The target is a PRC-barrel domain-containing protein from a Chloroflexota bacterium.

Target sequence: MVGDRMFEDETSVAWRAMPRHAPVVGADGAEIGTAETLLADDDEDIFHGIVLKRKPGGEKVEIPARRITRITTRRVVTDLGPSDAQALPAYKEK

Starting nanobody, numbered sequentially along the chain: QVQLQESGGGLVQAGGSLRVSCAASGRTSSINIMAWFRQAPGKEREFLAAMRSERYADYGDSVRGRFTISRDYAKNSVDLQLDGLRPEDTAVYYCAAARGINPELIPEDFDYWGQGTQVTVSS

In silico complex, binder last:
């Protein structure tokens, strides 16, 4: 069993349709925070990743697209383990 | 925009191994998913493997446990290690790439294709 199978009944969506404040889960299915912002270039059709608001603590960090396994109508699924999630780069607002 | 170039195909005896590689060039920042398909004579293109994310790959049922996909994000390349090869694995192996994050694992959902590399497995 892998983490993506835990949400197999959910409908996948394109990255442009990521739900507002979607729960973001790690590889073990545990919630690590909420998706606050798409990091993307819509005009160029490029998805770079998302801004995660950590839970707990509320700090904002970046999750690159290559760590995002799936986006559904209900959540964002990542392949991050706990140590990976702690090592994410801080997001600096412009 | 994106060009994909496969390499590493060839002739190998049954039970043997090969590694096929695919290099992407051009507008590679637009690529989210890279995958491998194959097509044997007289058959439709068959999904083999895709890198869904850095640590998660999908495999077709016919190759699960025998083939291993890996992707190098810095080099914009994807490899497929082919182990335990059988004569029925003889096919042209194709690299494919998609801009979407959740493509169905069917040829129609992939935006870019390589020209293919021939793998031939003799008994």
């Amino acid at each position: 069993m892998v983490g993506d199978r835990m949400f197999e009944d959910e409908t996948s969506v394109a990255w442009r349709a990521m739900p507002r404040h979607a729960p973001v889960v790690g590889a073990d299915g545990a919630e690590i925070g909420t998706a606050e912002t798409l990091l993307a270039d819509d005009d160029e059709d490029i998805f770079h990743g998302i801004v995660l608001k950590r839970k707990p603590g509320g700090e904002k960090v970046e999750i690159p697209a290559r760590r995002i396994t799936r986006i559904t109508t209900r959540r964002v699924v990542t392949d991050l383990g706990p140590s990976d999630a702690q090592a994410l780069p801080a997001y600096k607002e412009k | 925009q994106v060009q994909l170039q496969e390499s590493g195909g060839g002739l190998v005896q049954a039970g043997g191994s090969l590694r096929v590689s695919c290099a992407a060039s051009g507008r590679t920042s637009s690529i989210n998913i890279m995958a491998w398909f194959r097509q044997a004579p007289g058959k439709e293109r068959e999904f083999l493997a895709a890198m869904r994310s850095e640590r998660y790959a999908d495999y077709g049922d016919s190759v699960r446990g025998r083939f291993t996909i890996s992707r190098d994000y810095a080099k914009n390349s994807v490899d497929l290690q082919l182990d335990g090869l059988r004569p029925e694995d003889t096919a042209v192996y194709y690299c494919a790439a998609a801009r979407g994050i959740n493509p169905e694992l069917i040829p129609e959902d992939f935006d870019y294709w390589g020209q293919g590399t021939q793998v031939t497995v003799s008994s």

All structures and binding outcomes here were computed, and none was measured in an experiment.

## Design 1: E54A

Glu54, in the binder's CDR2, made a salt bridge and a backbone-to-backbone hydrogen bond with target Arg66. It also packed against Arg66 and Arg67, and its backbone hydrogen-bonded to Asp79. The E54A complex was predicted to be far weaker than that of the parent, here the starting nanobody. No reliable pose emerged. Alanine keeps the backbone groups, so the likely loss was the acidic side chain beside two target arginines.

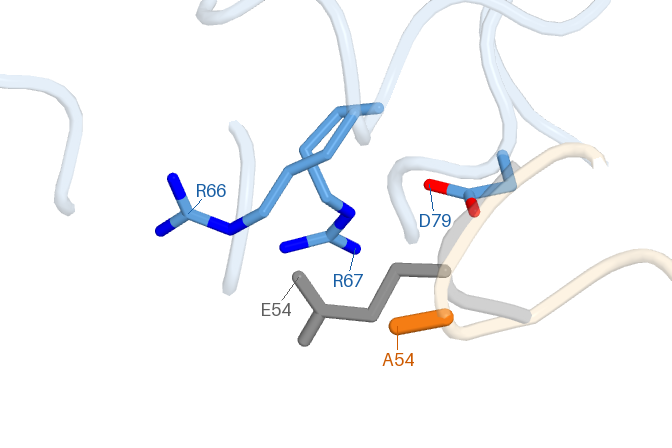
E54A laid onto the parent's pose near target Arg66, Arg67 and Asp79, with the old side chain gray, the new one orange and target residues blue. In every panel, a dashed line is a polar contact in that particular model; a bond that most other predictions lack is treated as absent in the text.

## Design 2: R99H

Arg99, in CDR3, formed a salt bridge with target Asp45. In the R99H variant, the binder's predicted hold was weaker. Histidine only grazed Asp45, probably because it is shorter and mostly uncharged at neutral pH.

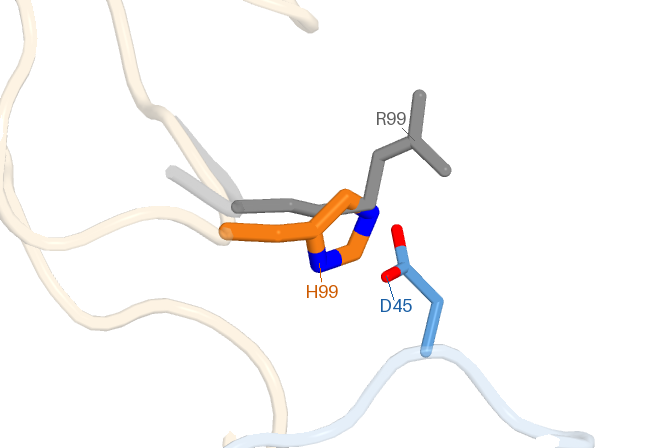
R99H with target Asp45.

## Design 3: R52Y

Arg52, in CDR2, lightly touched target Ile68 and Thr69. With R52Y, the nanobody was predicted to bind far worse. It had no dependable pose, which such faint contacts do not explain. Arginine may help shape the loop, or the ring may not fit.

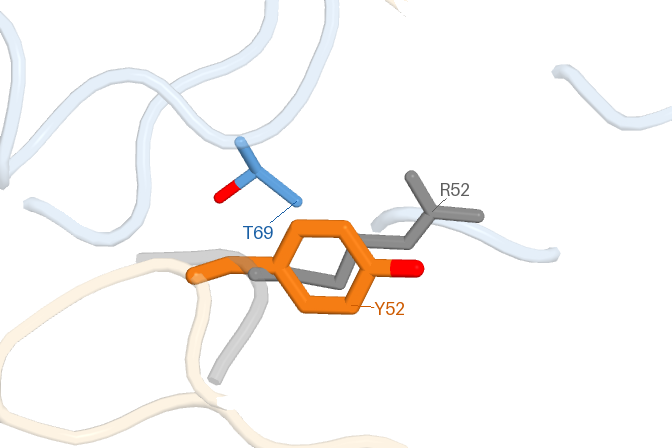
R52Y overlaid on the parent's pose beside target Thr69.

## Design 4: S29K+S53H+Y56K

Ser29, in CDR1, brushed target Ile46. In CDR2, Ser53 packed against target Arg67 and Thr69 and hydrogen-bonded to Thr69 and Asp79, while Tyr56 lay against Asp4 and Thr69. The modelled complex was much less tight than the parent's. Its geometry was uncertain. Histidine may have crowded the serine's site, and lysines may suit this arginine-rich patch poorly, but the effects could not be separated.

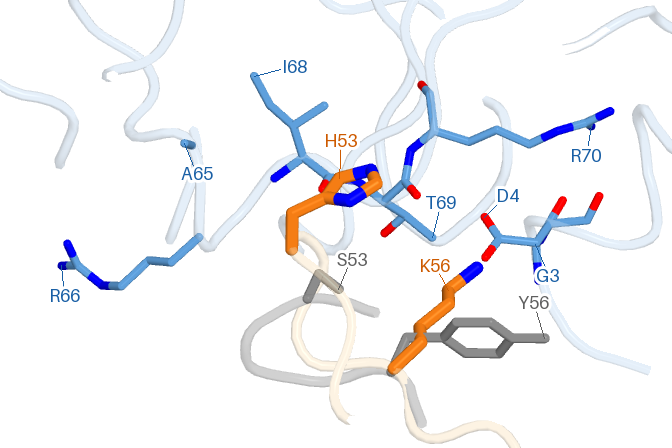
S53H and Y56K overlaid on the parent's pose, with target residues including Asp4, Arg66 and Thr69.

## Design 5: N32S

Asn32, in CDR1, made glancing contact with target Phe47 and Ala65. The N32S variant's computed grip was far weaker. No convincing pose remained. The contacts do not account for this, though asparagine might support the binder's own loops.

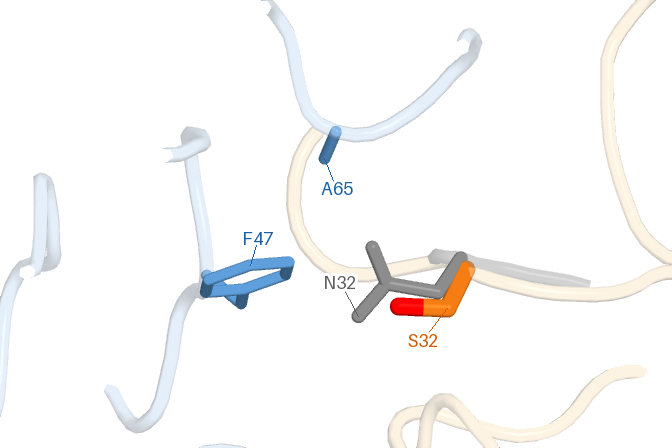
N32S with target Phe47 and Ala65.

## Design 6: E54S

Serine replaced the CDR2 glutamate that paired with target Arg66. With this change, binding was expected to be much worse. The nanobody had no settled placement, suggesting that a short hydroxyl side chain could not supply glutamate's charge and reach.

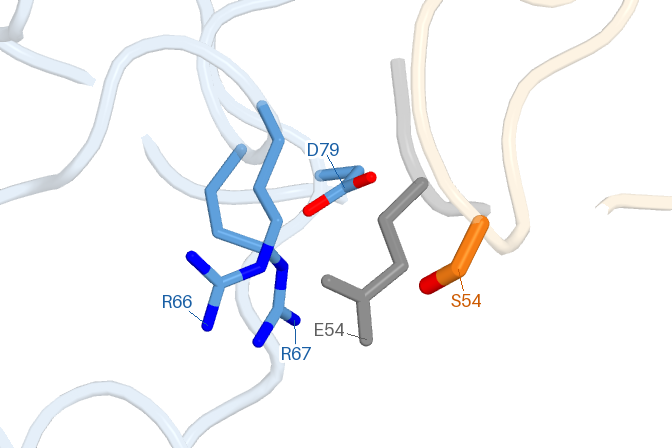
E54S overlaid on the parent's pose near target Arg66, Arg67 and Asp79.

## Design 7: E54A+A98I+R99H

Binder Glu54 and Arg99 formed salt bridges to target Arg66 and Asp45, while Ala98 in CDR3 had no steady contact. The complex was predicted to be far weaker than the parent's. Its pose was unresolved. E54A alone had done as much, so little could be learned about Ile98.

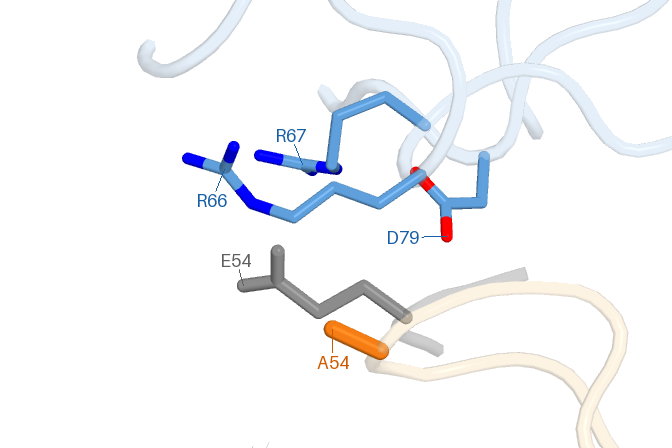
E54A overlaid on the parent's pose with target Arg66, Arg67 and Asp79.

## Design 8: E54P

Proline replaced binder Glu54, which engaged target Arg66 through both side chain and backbone. In this variant, the modelled hold was far weaker. No trustworthy pose was found. Proline lacks an amide hydrogen and restricts the loop, but alanine and serine had fared similarly, so the missing glutamate side chain was the simplest explanation.

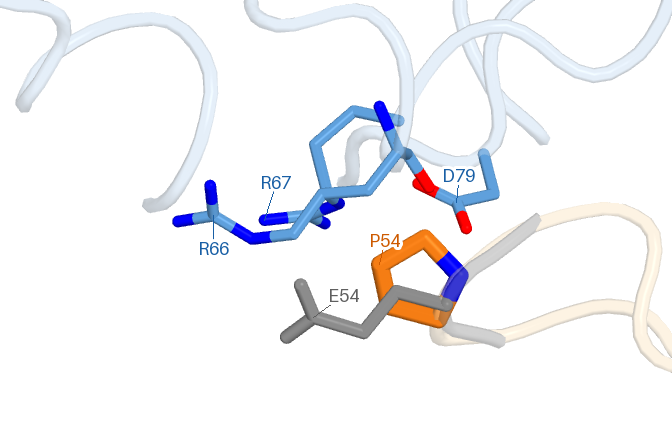
E54P overlaid on the parent's pose beside target Arg66, Arg67 and Asp79.

## Design 9: S29T

Ser29, in CDR1, only skimmed target Ile46. With S29T, the nanobody was predicted to bind about equally well. Threonine kept the same light contact, its extra methyl apparently adding little, and the parent was retained.

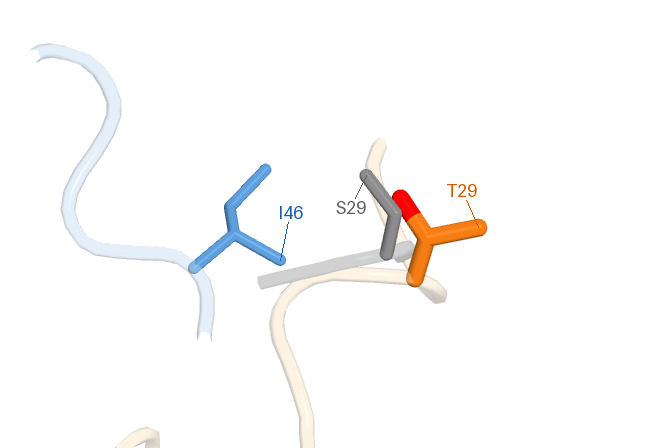
S29T beside target Ile46.

## Design 10: S29E+R55E+R99H

Binder Ser29 brushed target Ile46, and Arg99 paired with Asp45. Arg55, in CDR2, sat near the like-charged target Arg67, but formed a salt bridge with Asp84, packed against Asp79 and hydrogen-bonded to it through the backbone. The computed complex was much weaker than the parent's. It lacked a reliable pose. Glutamate at 55 would face two aspartates, plausibly compounding the cost of R99H, although neither new glutamate was tested alone.

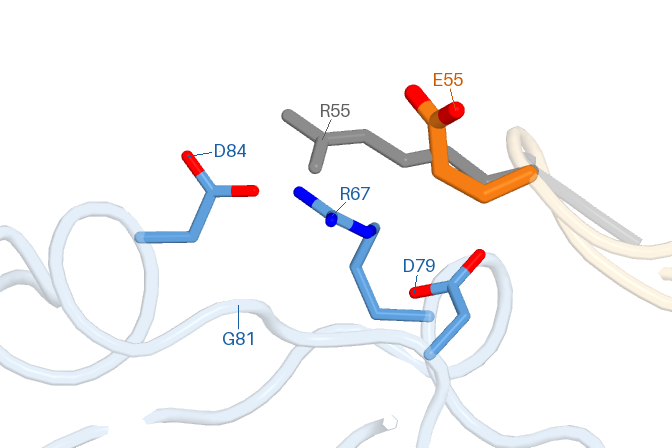
R55E with target Arg67, Asp79, Gly81 and Asp84.

## Design 11: S30D+E54G+I101P

Ser30, in CDR1, grazed target Ile46, and binder Glu54 paired with Arg66. Ile101, in CDR3, packed against target Phe47, Ile68 and Ile71. The variant's predicted hold was far weaker. No clear pose survived. Losing Glu54 could have sufficed, and proline may also have spoiled the hydrophobic packing at 101.

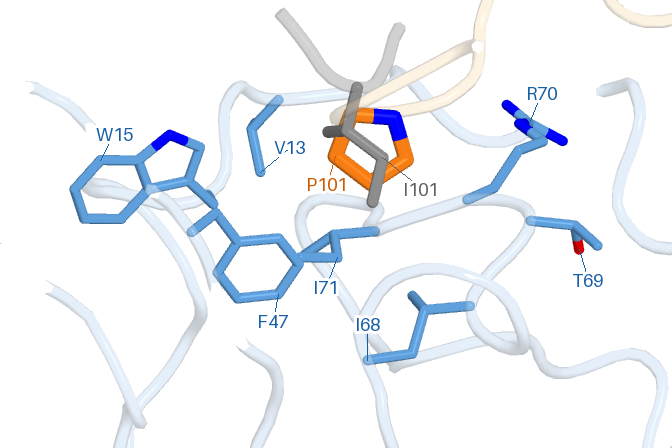
I101P among target residues including Trp15, Phe47, Ile68 and Ile71.

## Design 12: R52T+Y56K+P103V

Binder Arg52 brushed target Ile68 and Thr69, Tyr56 rested against Asp4 and Thr69, and Pro103 in CDR3 had no lasting contact. With these changes, binding was predicted to be far worse. The placement was again uncertain. Designs 3 and 4 had also altered position 52 or 56, casting suspicion on the CDR2 changes without isolating either.

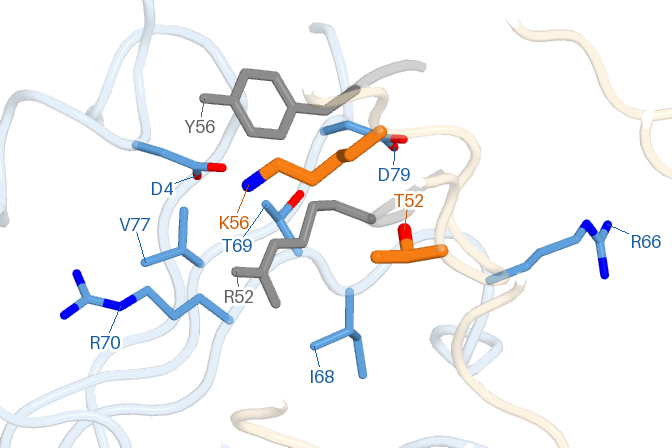
Y56K and R52T overlaid on the parent's pose, with target residues including Asp4, Ile68 and Thr69.

## Design 13: N102I

Asn102, in CDR3, packed against target Ser12 and hydrogen-bonded to the backbones of Val13 and Ile71. The N102I complex was predicted to be about as tight as the parent's. Isoleucine made no steady contact, but binder Arg52 now packed against target Thr69, and Pro103 against Val13 and Ala14. That packing may have offset the lost hydrogen bonds. The change was not carried forward.

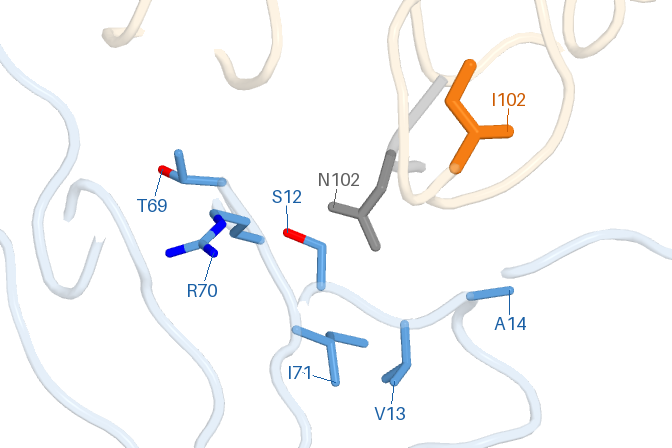
N102I with target residues including Ser12, Val13, Ala14 and Ile71.

## Design 14: S29G+G100P+I106T

Binder Ser29 lightly touched target Ile46, while Gly100 and Ile106 in CDR3 had no persistent contacts. In this variant, the predicted hold was stronger, and it became the parent. Gly29 still grazed Ile46, Pro100 and Thr106 made no steady contact, and binder Ile101 lost its packing against target Ile68. The contacts therefore did not explain the gain. Proline may have stiffened CDR3, but no single change could be credited.

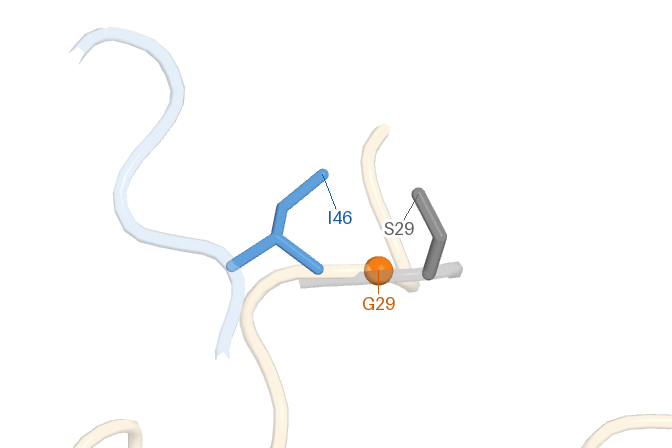
S29G beside target Ile46.

## Design 15: S30V

In the new parent, Ser30 in CDR1 skimmed target Glu44, Asp45 and Ile46. With S30V, the nanobody was predicted to bind better, and the change was kept. Valine touched the same residues just as lightly, but binder Arg27 regained a hydrogen bond to the backbone of target Glu44, seen in the starting design. The branched side chain may have steadied CDR1.

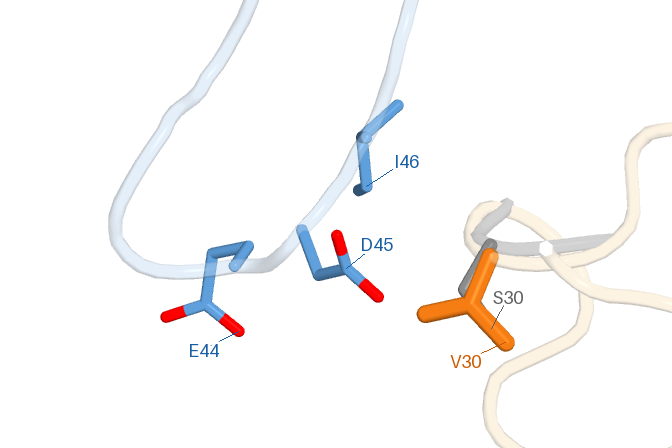
S30V with target Glu44, Asp45 and Ile46.

## Design 16: P103I

Pro103, in CDR3, had no steady contact with the target. The modelled P103I complex was tighter than the parent's, so this change was kept too. Isoleucine made no lasting contact either, but binder Arg52 gained packing against target Thr69, and Asn102 against Val13 and Ala14. Meanwhile binder Tyr56 lost its packing with target Asp4, and Ile101 with Phe47. The benefit was probably indirect, perhaps from the loop settling differently without this proline.

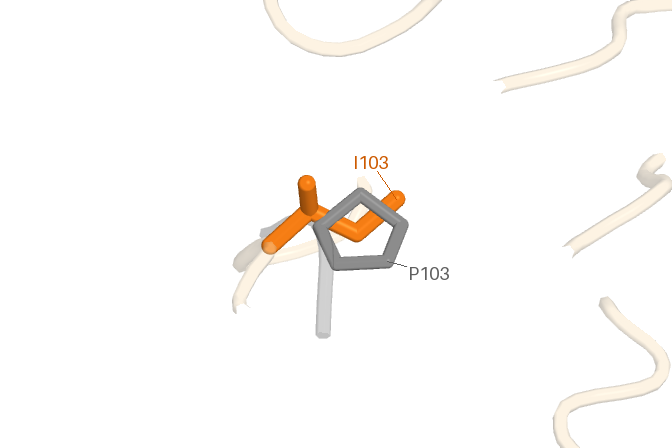
P103I, with no target residue close enough to be drawn.

## What the target wants

The best design carried S29G+S30V+G100P+P103I+I106T. It had a confidently modelled interface and was predicted to bind far better than the starting nanobody.

Final sequence: QVQLQESGGGLVQAGGSLRVSCAASGRTGVINIMAWFRQAPGKEREFLAAMRSERYADYGDSVRGRFTISRDYAKNSVDLQLDGLRPEDTAVYYCAAARPINIELTPEDFDYWGQGTQVTVSS

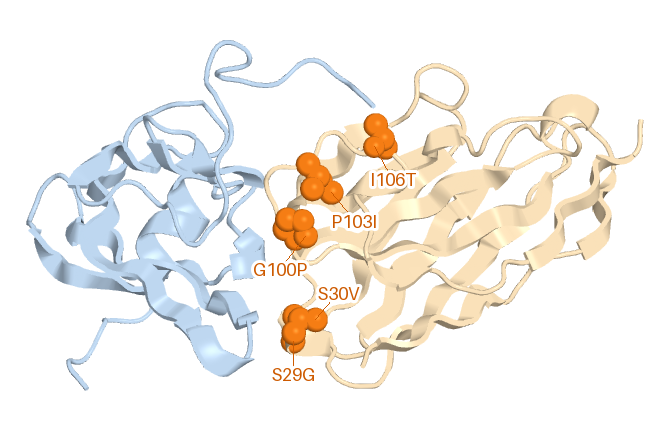
The final complex, with the target pale blue, the binder pale orange and side chains that differ from the start as orange spheres.

The predictions favor keeping CDR2 intact, above all the glutamate at 54 that pairs with target Arg66 and packs against Arg67. Around it, the best design kept small, polar Ser53 hydrogen-bonded to target Thr69 and Asp79, basic Arg55 paired with Asp84, and Arg52 and Tyr56 against Thr69. Framework Tyr73 packed against target Arg66.

Elsewhere, the models favor basic side chains facing the target's acidic pair, with binder Arg27 at Glu44 and Arg99 at Asp45, though only Arg99 was tested. Hydrophobic Ile101 ended up against target Trp15 and Ile71. Asn102 lay along target Ser12 to Ala14, but its position had tolerated isoleucine.

The predictions argue against removing the charge at binder position 54 or 99, and against assuming that light contact makes a residue expendable, as R52Y and N32S showed. The computed gains came from CDR1 and CDR3 positions with little direct contact, probably by adjusting the loops while the salt bridges stayed in place.